# A helical minibinder against the loops of a rhodanese domain protein

The starting design was a 68-residue helical minibinder, modelled against a rhodanese domain-containing protein from Vibrionaceae.

Target sequence, possibly a single domain of the protein: MNSQIKGMQKCVKSAILLCFCAFSVMAETNKVSEPEPDNYRTENYRASVPYSLIGATVIETPQALKQFMTLHDPLLIDVYPAPNKPDNLLKTTLWIEPRRETLPNALWLANVGHGIMPDSLINLLKQNLPSDQAVVIFCEPNCWHSWNAAKRALELGAQDVVWYRAGVTGWKEAGFALETHTPIRP

Starting binder: MMEAFKAALEYIRSKGAKDFEKALQKLLERLQQALDDGNEDEYDEVAAQIRSLIAQFIEQQEFAEEHQ

Computed backbone of the complex, before any changes:
Amino acid sequence: MNSQIKGMQKCVKSAILLCFCAFSVMAETNKVSEPEPDNYRTENYRASVPYSLIGATVIETPQALKQFMTLHDPLLIDVYPAPNKPDNLLKTTLWIEPRRETLPNALWLANVGHGIMPDSLINLLKQNLPSDQAVVIFCEPNCWHSWNAAKRALELGAQDVVWYRAGVTGWKEAGFALETHTPIRP
Amino acid sequence: MMEAFKAALEYIRSKGAKDFEKALQKLLERLQQALDDGNEDEYDEVAAQIRSLIAQFIEQQEFAEEHQ
Repeated sequence: MNSQIKGMQKCVKSAILLCFCAFSVMAETNKVSEPEPDNYRTENYRASVPYSLIGATVIETPQALKQFMTLHDPLLIDVYPAPNKPDNLLKTTLWIEPRRETLPNALWLANVGHGIMPDSLINLLKQNLPSDQAVVIFCEPNCWHSWNAAKRALELGAQDVVWYRAGVTGWKEAGFALETHTPIRP
Repeated sequence: MMEAFKAALEYIRSKGAKDFEKALQKLLERLQQALDDGNEDEYDEVAAQIRSLIAQFIEQQEFAEEHQ
């Protein structure tokens, strides 16, 4: 009787160790925020983003954004990138712009979130910055394009810049409405 | 040629790309009409447009994958 009970206890201890290893593998993905850099990001745009941007108001959640929109009626700028029309497209072929579901009434200013970009894209952003209204700049979670574009808006003299970090994916997951847009280009 | 283009239509359809699907369907109808009419110049022109449209779609898919 006593030896059979001790043998069962040893087997149970071994099974518990194996289960512990399985739990470790099932851990949630952990996204570590980058420190806020001094300069624009120029590569790996989907890596972890900072929690802050000096000079900007930061909104973390779609619910906080919806409340902000109700109170302030800001301009919404989506800076998620889009492919450019190729120079070698046949003249007889219709170019079909990419389509994106984004926040209602957002301006999709594609490609204005690169760290290095031509004057035409800088001017596209500048021309769309309001002078007497808050501007909310966003793209997706862990999307450096929105951090870059918000930083550039501040450098271009925008007075009330909001960086919304959860992006379109966060908005959709919260169950809020989306609207289909095509890119605005220079 | 026609079978490859129909396979591309099914791939585009599987991705939910409705604008590309509609454009390709219209071009395939024109291609079939040119074939039925024996109009080799129209057939060659439409085939070139189909290849360009498919290349355009593939490039947009590759762009999306690069930004995942």

The binder laid its third helix along a target loop running from Tyr80 to Arg99. Glu45, Gln49 and Ser52 of that helix met the target's Thr92 and Thr93. Its middle faced target residues Leu94 to Pro98, and its far end reached the target's Tyr80 to Pro83 and Arg46. Helix 2 added contacts with target Ile96 and Arg99.

All structures here, and all verdicts on whether binding rose, fell or held, were computed rather than measured. Each round made substitutions in the working design, the best binder up to that point.

## Where helices 2 and 3 meet the target

Round 1 made Phe20→Ile in helix 2, where the phenylalanine had rested against the target's Ile96. The variant came out far behind in the prediction. It could not be placed reliably on the target, so the reason is uncertain, but a smaller, branched side chain may have failed to fill the ring's space.

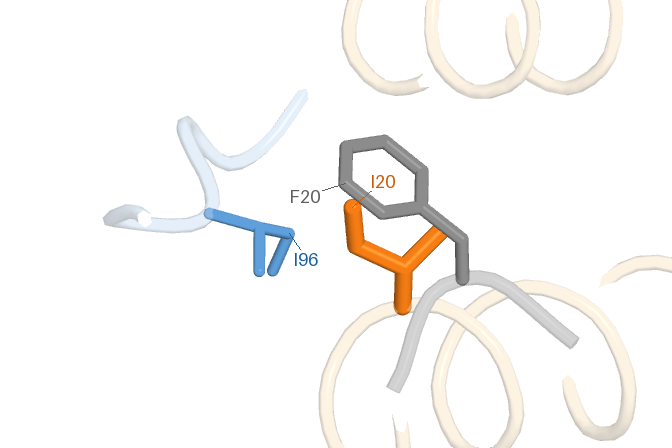
Phe20→Ile beside target Ile96, with the old side chain in gray, the new one in orange and the target in blue. Here and below, any dashes link polar atoms that lie close in one sampled model; a bond that most other predictions lack is treated as absent in the text.

Round 2 combined Glu45→Val + Ala48→Gln + Phe63→Val + Gln68→Arg. Glu45 had hydrogen-bonded to target Thr92, and Phe63 had covered target Pro81, Ala82 and Pro83. Ala48 and Gln68 had only grazed the target's Leu90 and Arg46, respectively. The prediction put this set far behind, with no dependable binding arrangement. Losing the ring or the hydrogen bond could have mattered, but the four effects could not be separated.

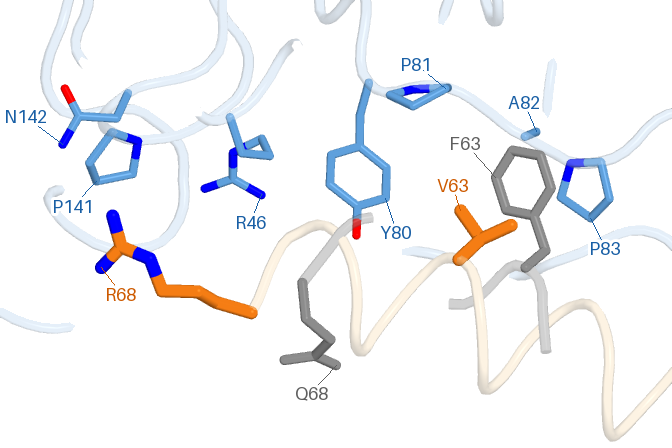
Phe63→Val and Gln68→Arg, with target residues including Arg46 and Tyr80 to Pro83.

In round 3 came Asp19→Leu + Ala23→Ile + Gln49→Leu + Gln56→Met. Asp19 had formed a salt bridge with target Arg99, Ala23 had brushed target Ile96, and Gln49 had leaned on target Thr92. Gln56 had touched the target's Trp95 while hydrogen-bonding to the backbone of its Leu94 and Ile96.

This variant came out behind. Met56 lay against target Trp95 and Ile96 without the hydrogen bonds, Leu19 and Ile23 made only glancing contacts, and Leu49 had no steady partner. Elsewhere, Glu45 lost its hydrogen bond, while Glu59 and Gln60 gained contact with target Pro86 and Trp95, respectively. The new packing probably did not repay the lost polar interactions.

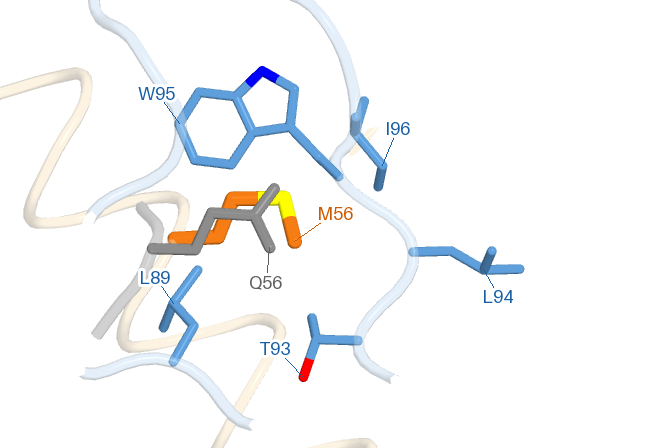
Gln56→Met among target Leu89 and Thr93 to Ile96.

Round 4, still built on the starting design, tried Tyr11→Glu + Gln49→Thr + Ser52→Asp + Glu65→Lys. Gln49 and Ser52 had sat against target Thr92 and Thr93, respectively, while Tyr11 and Glu65 had no lasting target contact. The combination came out ahead in the prediction and became the working design.

Asp52 nestled against the target's Leu89, Leu90 and Thr93, hydrogen-bonding to Thr93 and the Leu90 backbone. Thr49 touched target Thr93 and hydrogen-bonded to target Thr92, where Glu45 traded its own bond for simple contact. Glu11 and Lys65 stayed out of the interface. The new hydrogen bonds plausibly helped, although no substitution could be credited alone.

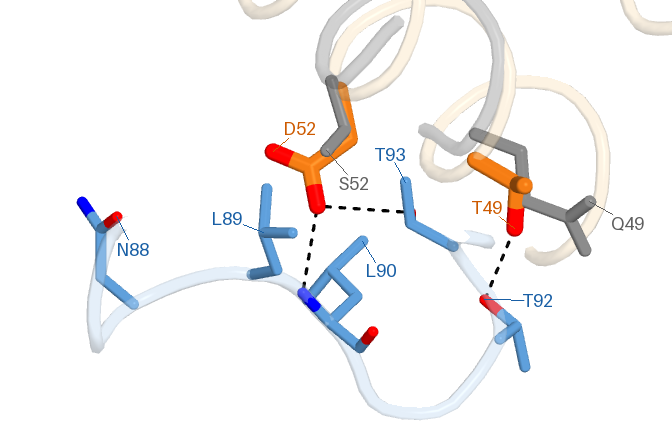
Ser52→Asp and Gln49→Thr beside target Leu89, Leu90, Thr92 and Thr93.

## Helix 3 and the binder's tail

Round 5 tested Gln60→Val. The glutamine had hydrogen-bonded to the backbone of target Ile96 and rested on target Pro98. Valine fell far behind the new working design, and no trustworthy complex emerged. Its short, nonpolar side chain cannot make that hydrogen bond, a likely cause.

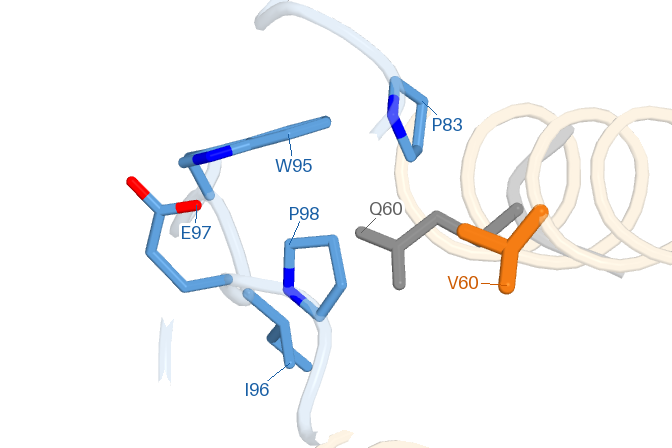
Gln60→Val near target Pro83 and Trp95 to Pro98.

Ala48→Leu, in round 6, enlarged a residue that had just reached target Leu90. The prediction came out about level, and the alanine was kept. Leucine also only skimmed Leu90, while Asp52 lost its contact with target Leu89. The position seemed too peripheral for extra bulk to count.

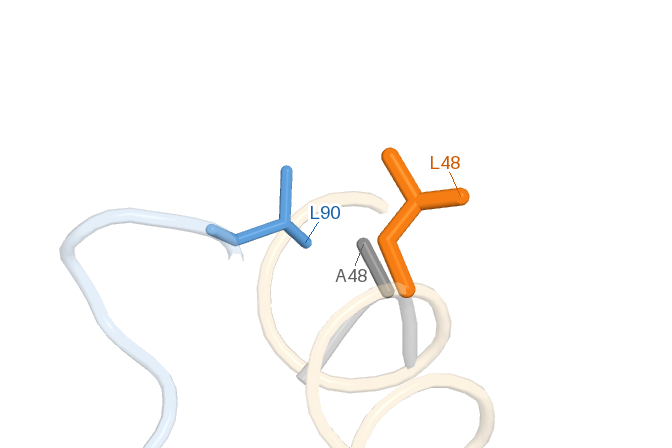
Ala48→Leu next to target Leu90.

Round 7 made Gln60→His, again replacing the partner of the target's Ile96 backbone and Pro98. Histidine came out behind. It kept the hydrogen bond and touched target Pro83, Trp95 and Pro98, so the contacts alone did not explain the drop. A rigid ring may have made the bond with poorer geometry than flexible glutamine.

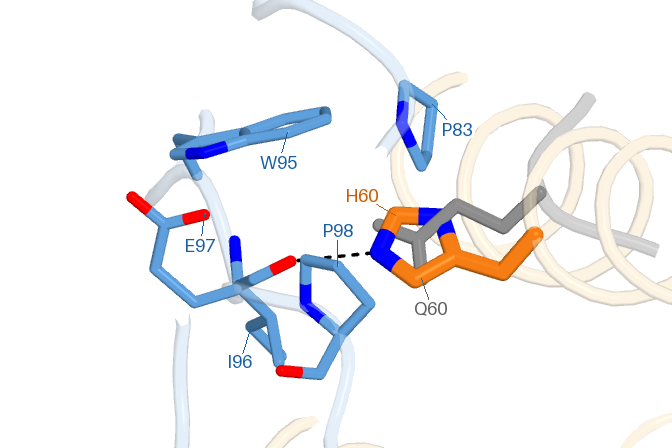
Gln60→His with target Pro83, Trp95, Ile96 and Pro98.

Round 8 moved to the binder's tail with Gln68→Met, where the glutamine had lightly touched target Arg46 and Tyr80. The prediction placed the variant behind the working design. Methionine made the same faint contacts, leaving no evident explanation at the interface.

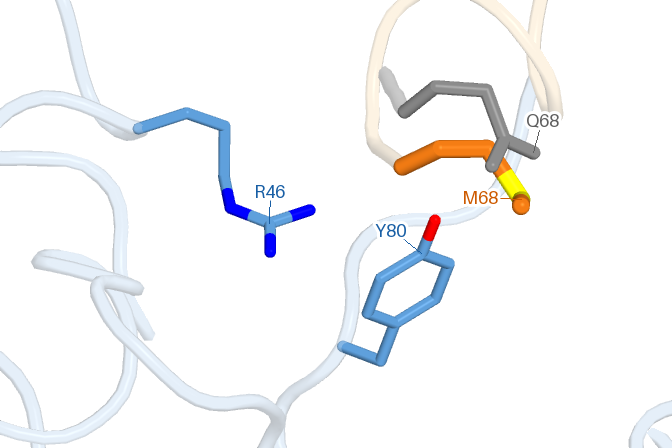
Gln68→Met beside target Arg46 and Tyr80.

In round 9, Gln60→Trp put a large aromatic group where glutamine had met the target's Ile96 backbone and Pro98. It finished far behind. Tryptophan lay against target Pro83 and Pro98 but made no backbone hydrogen bond, and Thr49 lost contact with target Thr93. Added surface was apparently a poor replacement for a well-placed polar group.

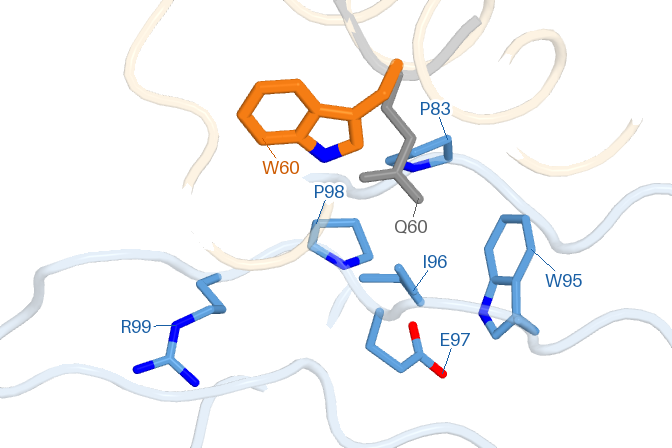
Gln60→Trp near target Pro83 and Trp95 to Arg99.

Round 10 introduced Asp52→Trp. The aspartate had fitted against target Leu89, Leu90 and Thr93, hydrogen-bonding to the latter two. This design came out far behind in the prediction. The binder shifted, bringing Trp52 against target Trp95, Glu97 and Pro98, with a hydrogen bond to the target's Ile96 backbone. Glu45 and Thr49 lost their hold on the target threonines. The bulky ring probably could not fit the site that had suited aspartate.

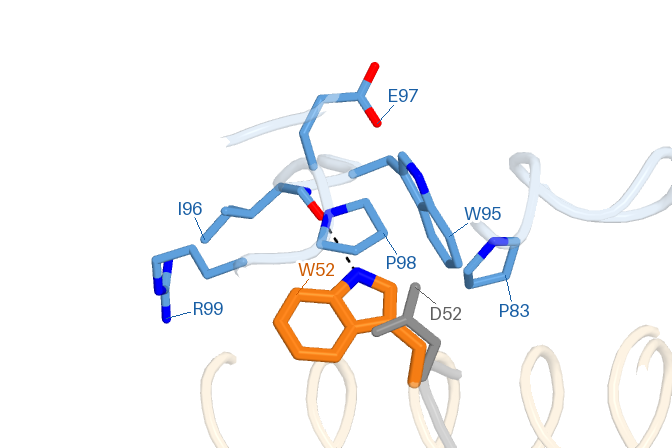
Asp52→Trp with the two binders superimposed, alongside target Pro83 and Trp95 to Arg99.

## Around the target's prolines

Round 11 changed the residue covering target Pro81, Ala82 and Pro83, through Phe63→Gln. The variant landed far behind, with no reliable placement on the target. Aromatic rings stack well against proline, and a flexible polar side chain likely could not supply that flat, nonpolar face.

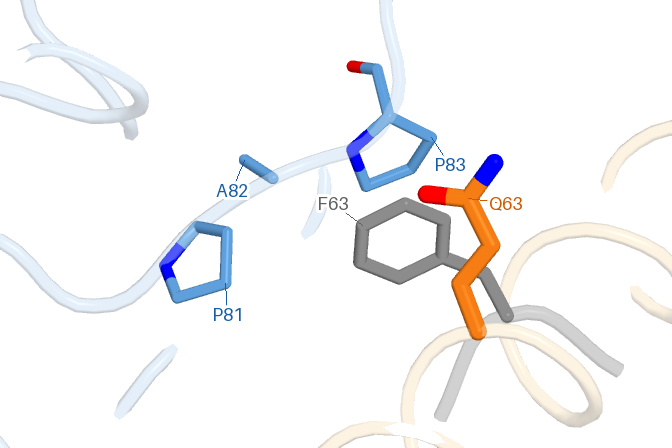
Phe63→Gln at target Pro81, Ala82 and Pro83.

Round 12 made Glu59→Leu, at a glutamate that had only brushed target Pro86. Leucine came out ahead in the prediction and was carried forward. It settled against target Pro86 and Trp95, although Thr49 loosened from target Thr93. A hydrophobic side chain presumably suited those two rings better than a charged one.

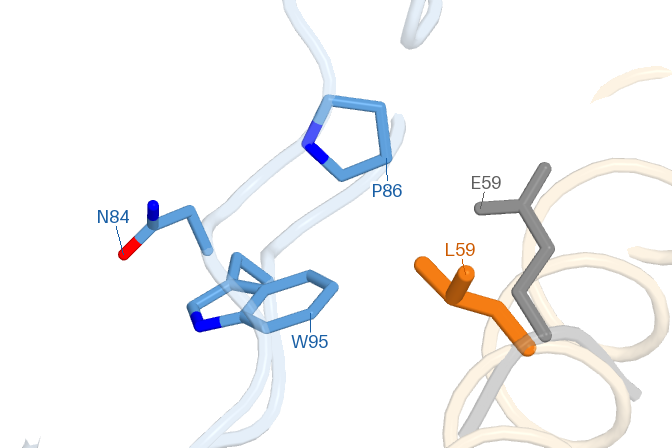
Glu59→Leu with target Asn84, Pro86 and Trp95.

Gln60→Ile followed in round 13. In this working design, the glutamine had touched target Trp95 and Pro98 and bonded to the target's Ile96 backbone. The prediction left isoleucine far behind. Only the Pro98 contact survived, supporting the idea that this position needed a side chain able to make the hydrogen bond.

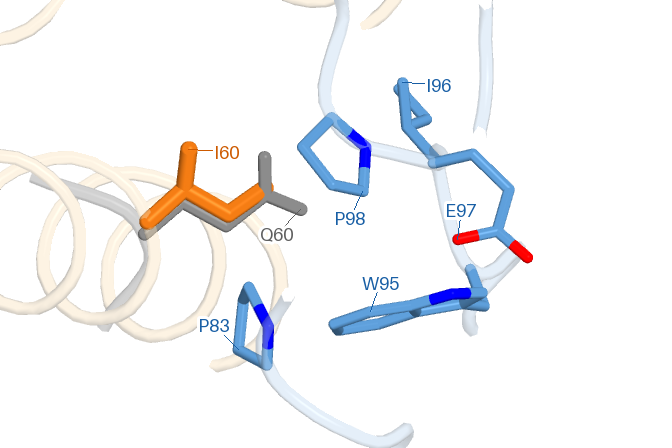
Gln60→Ile beside target Pro83 and Trp95 to Pro98.

Round 14 bundled Ala23→Ser + Glu45→Phe + Ala48→Asp + Phe63→Lys. The first three residues had made marginal contact with target Ile96, Thr92 and Leu90, respectively, while Phe63 had lain across target Pro81 to Pro83. The set came out far behind and gave no credible complex. Loss of the Phe63 ring was a reasonable suspect given round 11, though the other substitutions may have contributed.

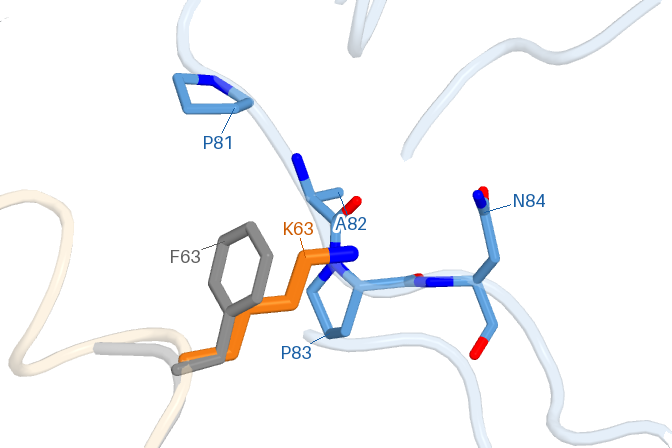
Phe63→Lys in an overlay of the two designs, with target Pro81 to Asn84.

## The target's threonine pair and Ile96

Round 15 tried Thr49→Leu. By then, the threonine had only slight contact with target Leu90, Thr92 and Thr93. The prediction put leucine ahead, and it joined the working design. It pressed against both target threonines, probably helped by its longer nonpolar reach. Leucine here had found no steady contact in round 3, so its fit may have depended on the surrounding residues.

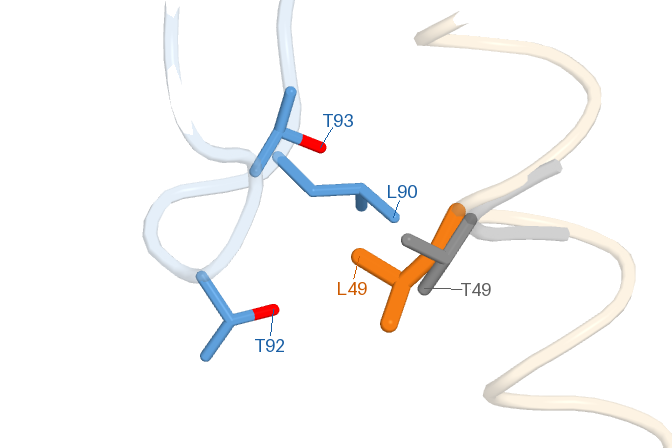
Thr49→Leu near target Leu90, Thr92 and Thr93.

In round 16, Leu53→Phe altered a side chain that had rested on target Ile96. The variant came out far behind. Phenylalanine still touched Ile96, and Gln60 gained contact with target Pro83 and Trp95. However, Leu49, Gln56 and Leu59 lost their packing against target Thr93, Leu89 and Trp95, respectively. The larger ring may have disturbed how the whole helix sat.

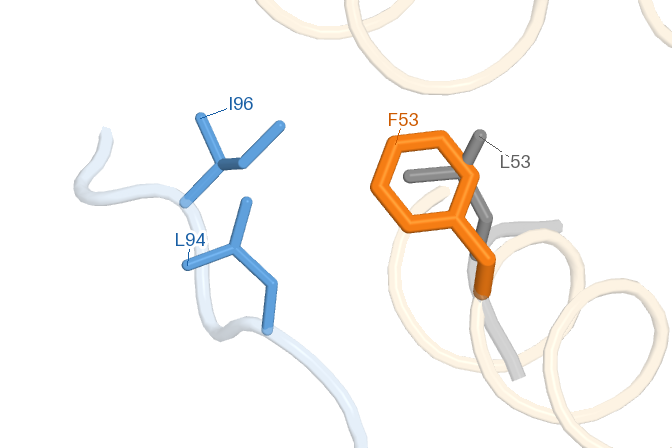
Leu53→Phe beside target Leu94 and Ile96.

## The whole interface

The best design overall was the working design from round 15, which came out far ahead of the start in the prediction and had a confidently modelled interface. Relative to the start, it carried Tyr11→Glu + Gln49→Leu + Ser52→Asp + Glu59→Leu + Glu65→Lys.

Its sequence: MMEAFKAALEEIRSKGAKDFEKALQKLLERLQQALDDGNEDEYDEVAALIRDLIAQFILQQEFAKEHQ

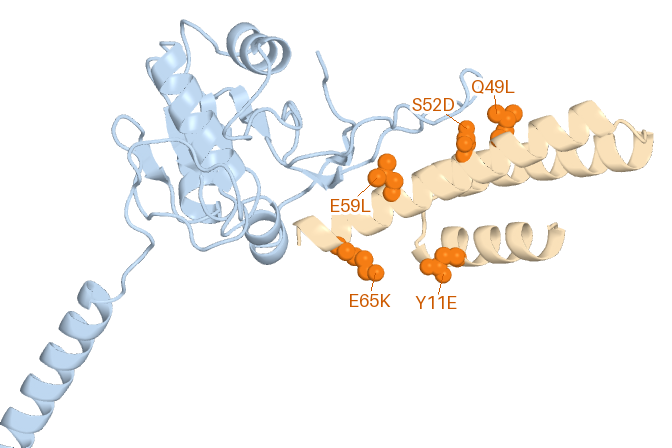
The final complex, with the target in pale blue, the binder in pale orange and side chains that differ from the start as orange spheres.

The predictions favored a binder that met the target loop's exposed backbone with polar side chains: Asp52 for target Leu90, Gln56 for target Leu94 and Ile96, and Gln60 for target Ile96. Asp19 paired with target Arg99, and His67 made backbone hydrogen bonds with target Arg46 and Tyr80. Asp19 and Gln56 were changed only in a group, however, and His67 was never varied.

Around those bonds, the predictions favored closely fitted nonpolar side chains: Phe20 and Leu53 on target Ile96, Leu49 on the target's threonine pair, Leu59 on target Pro83, Pro86 and Trp95, and Phe63 across target Pro81 to Pro83. They argued against replacing Gln60, giving up the aromatic ring at binder position 20 or 63, and crowding positions 52 and 53 with large rings.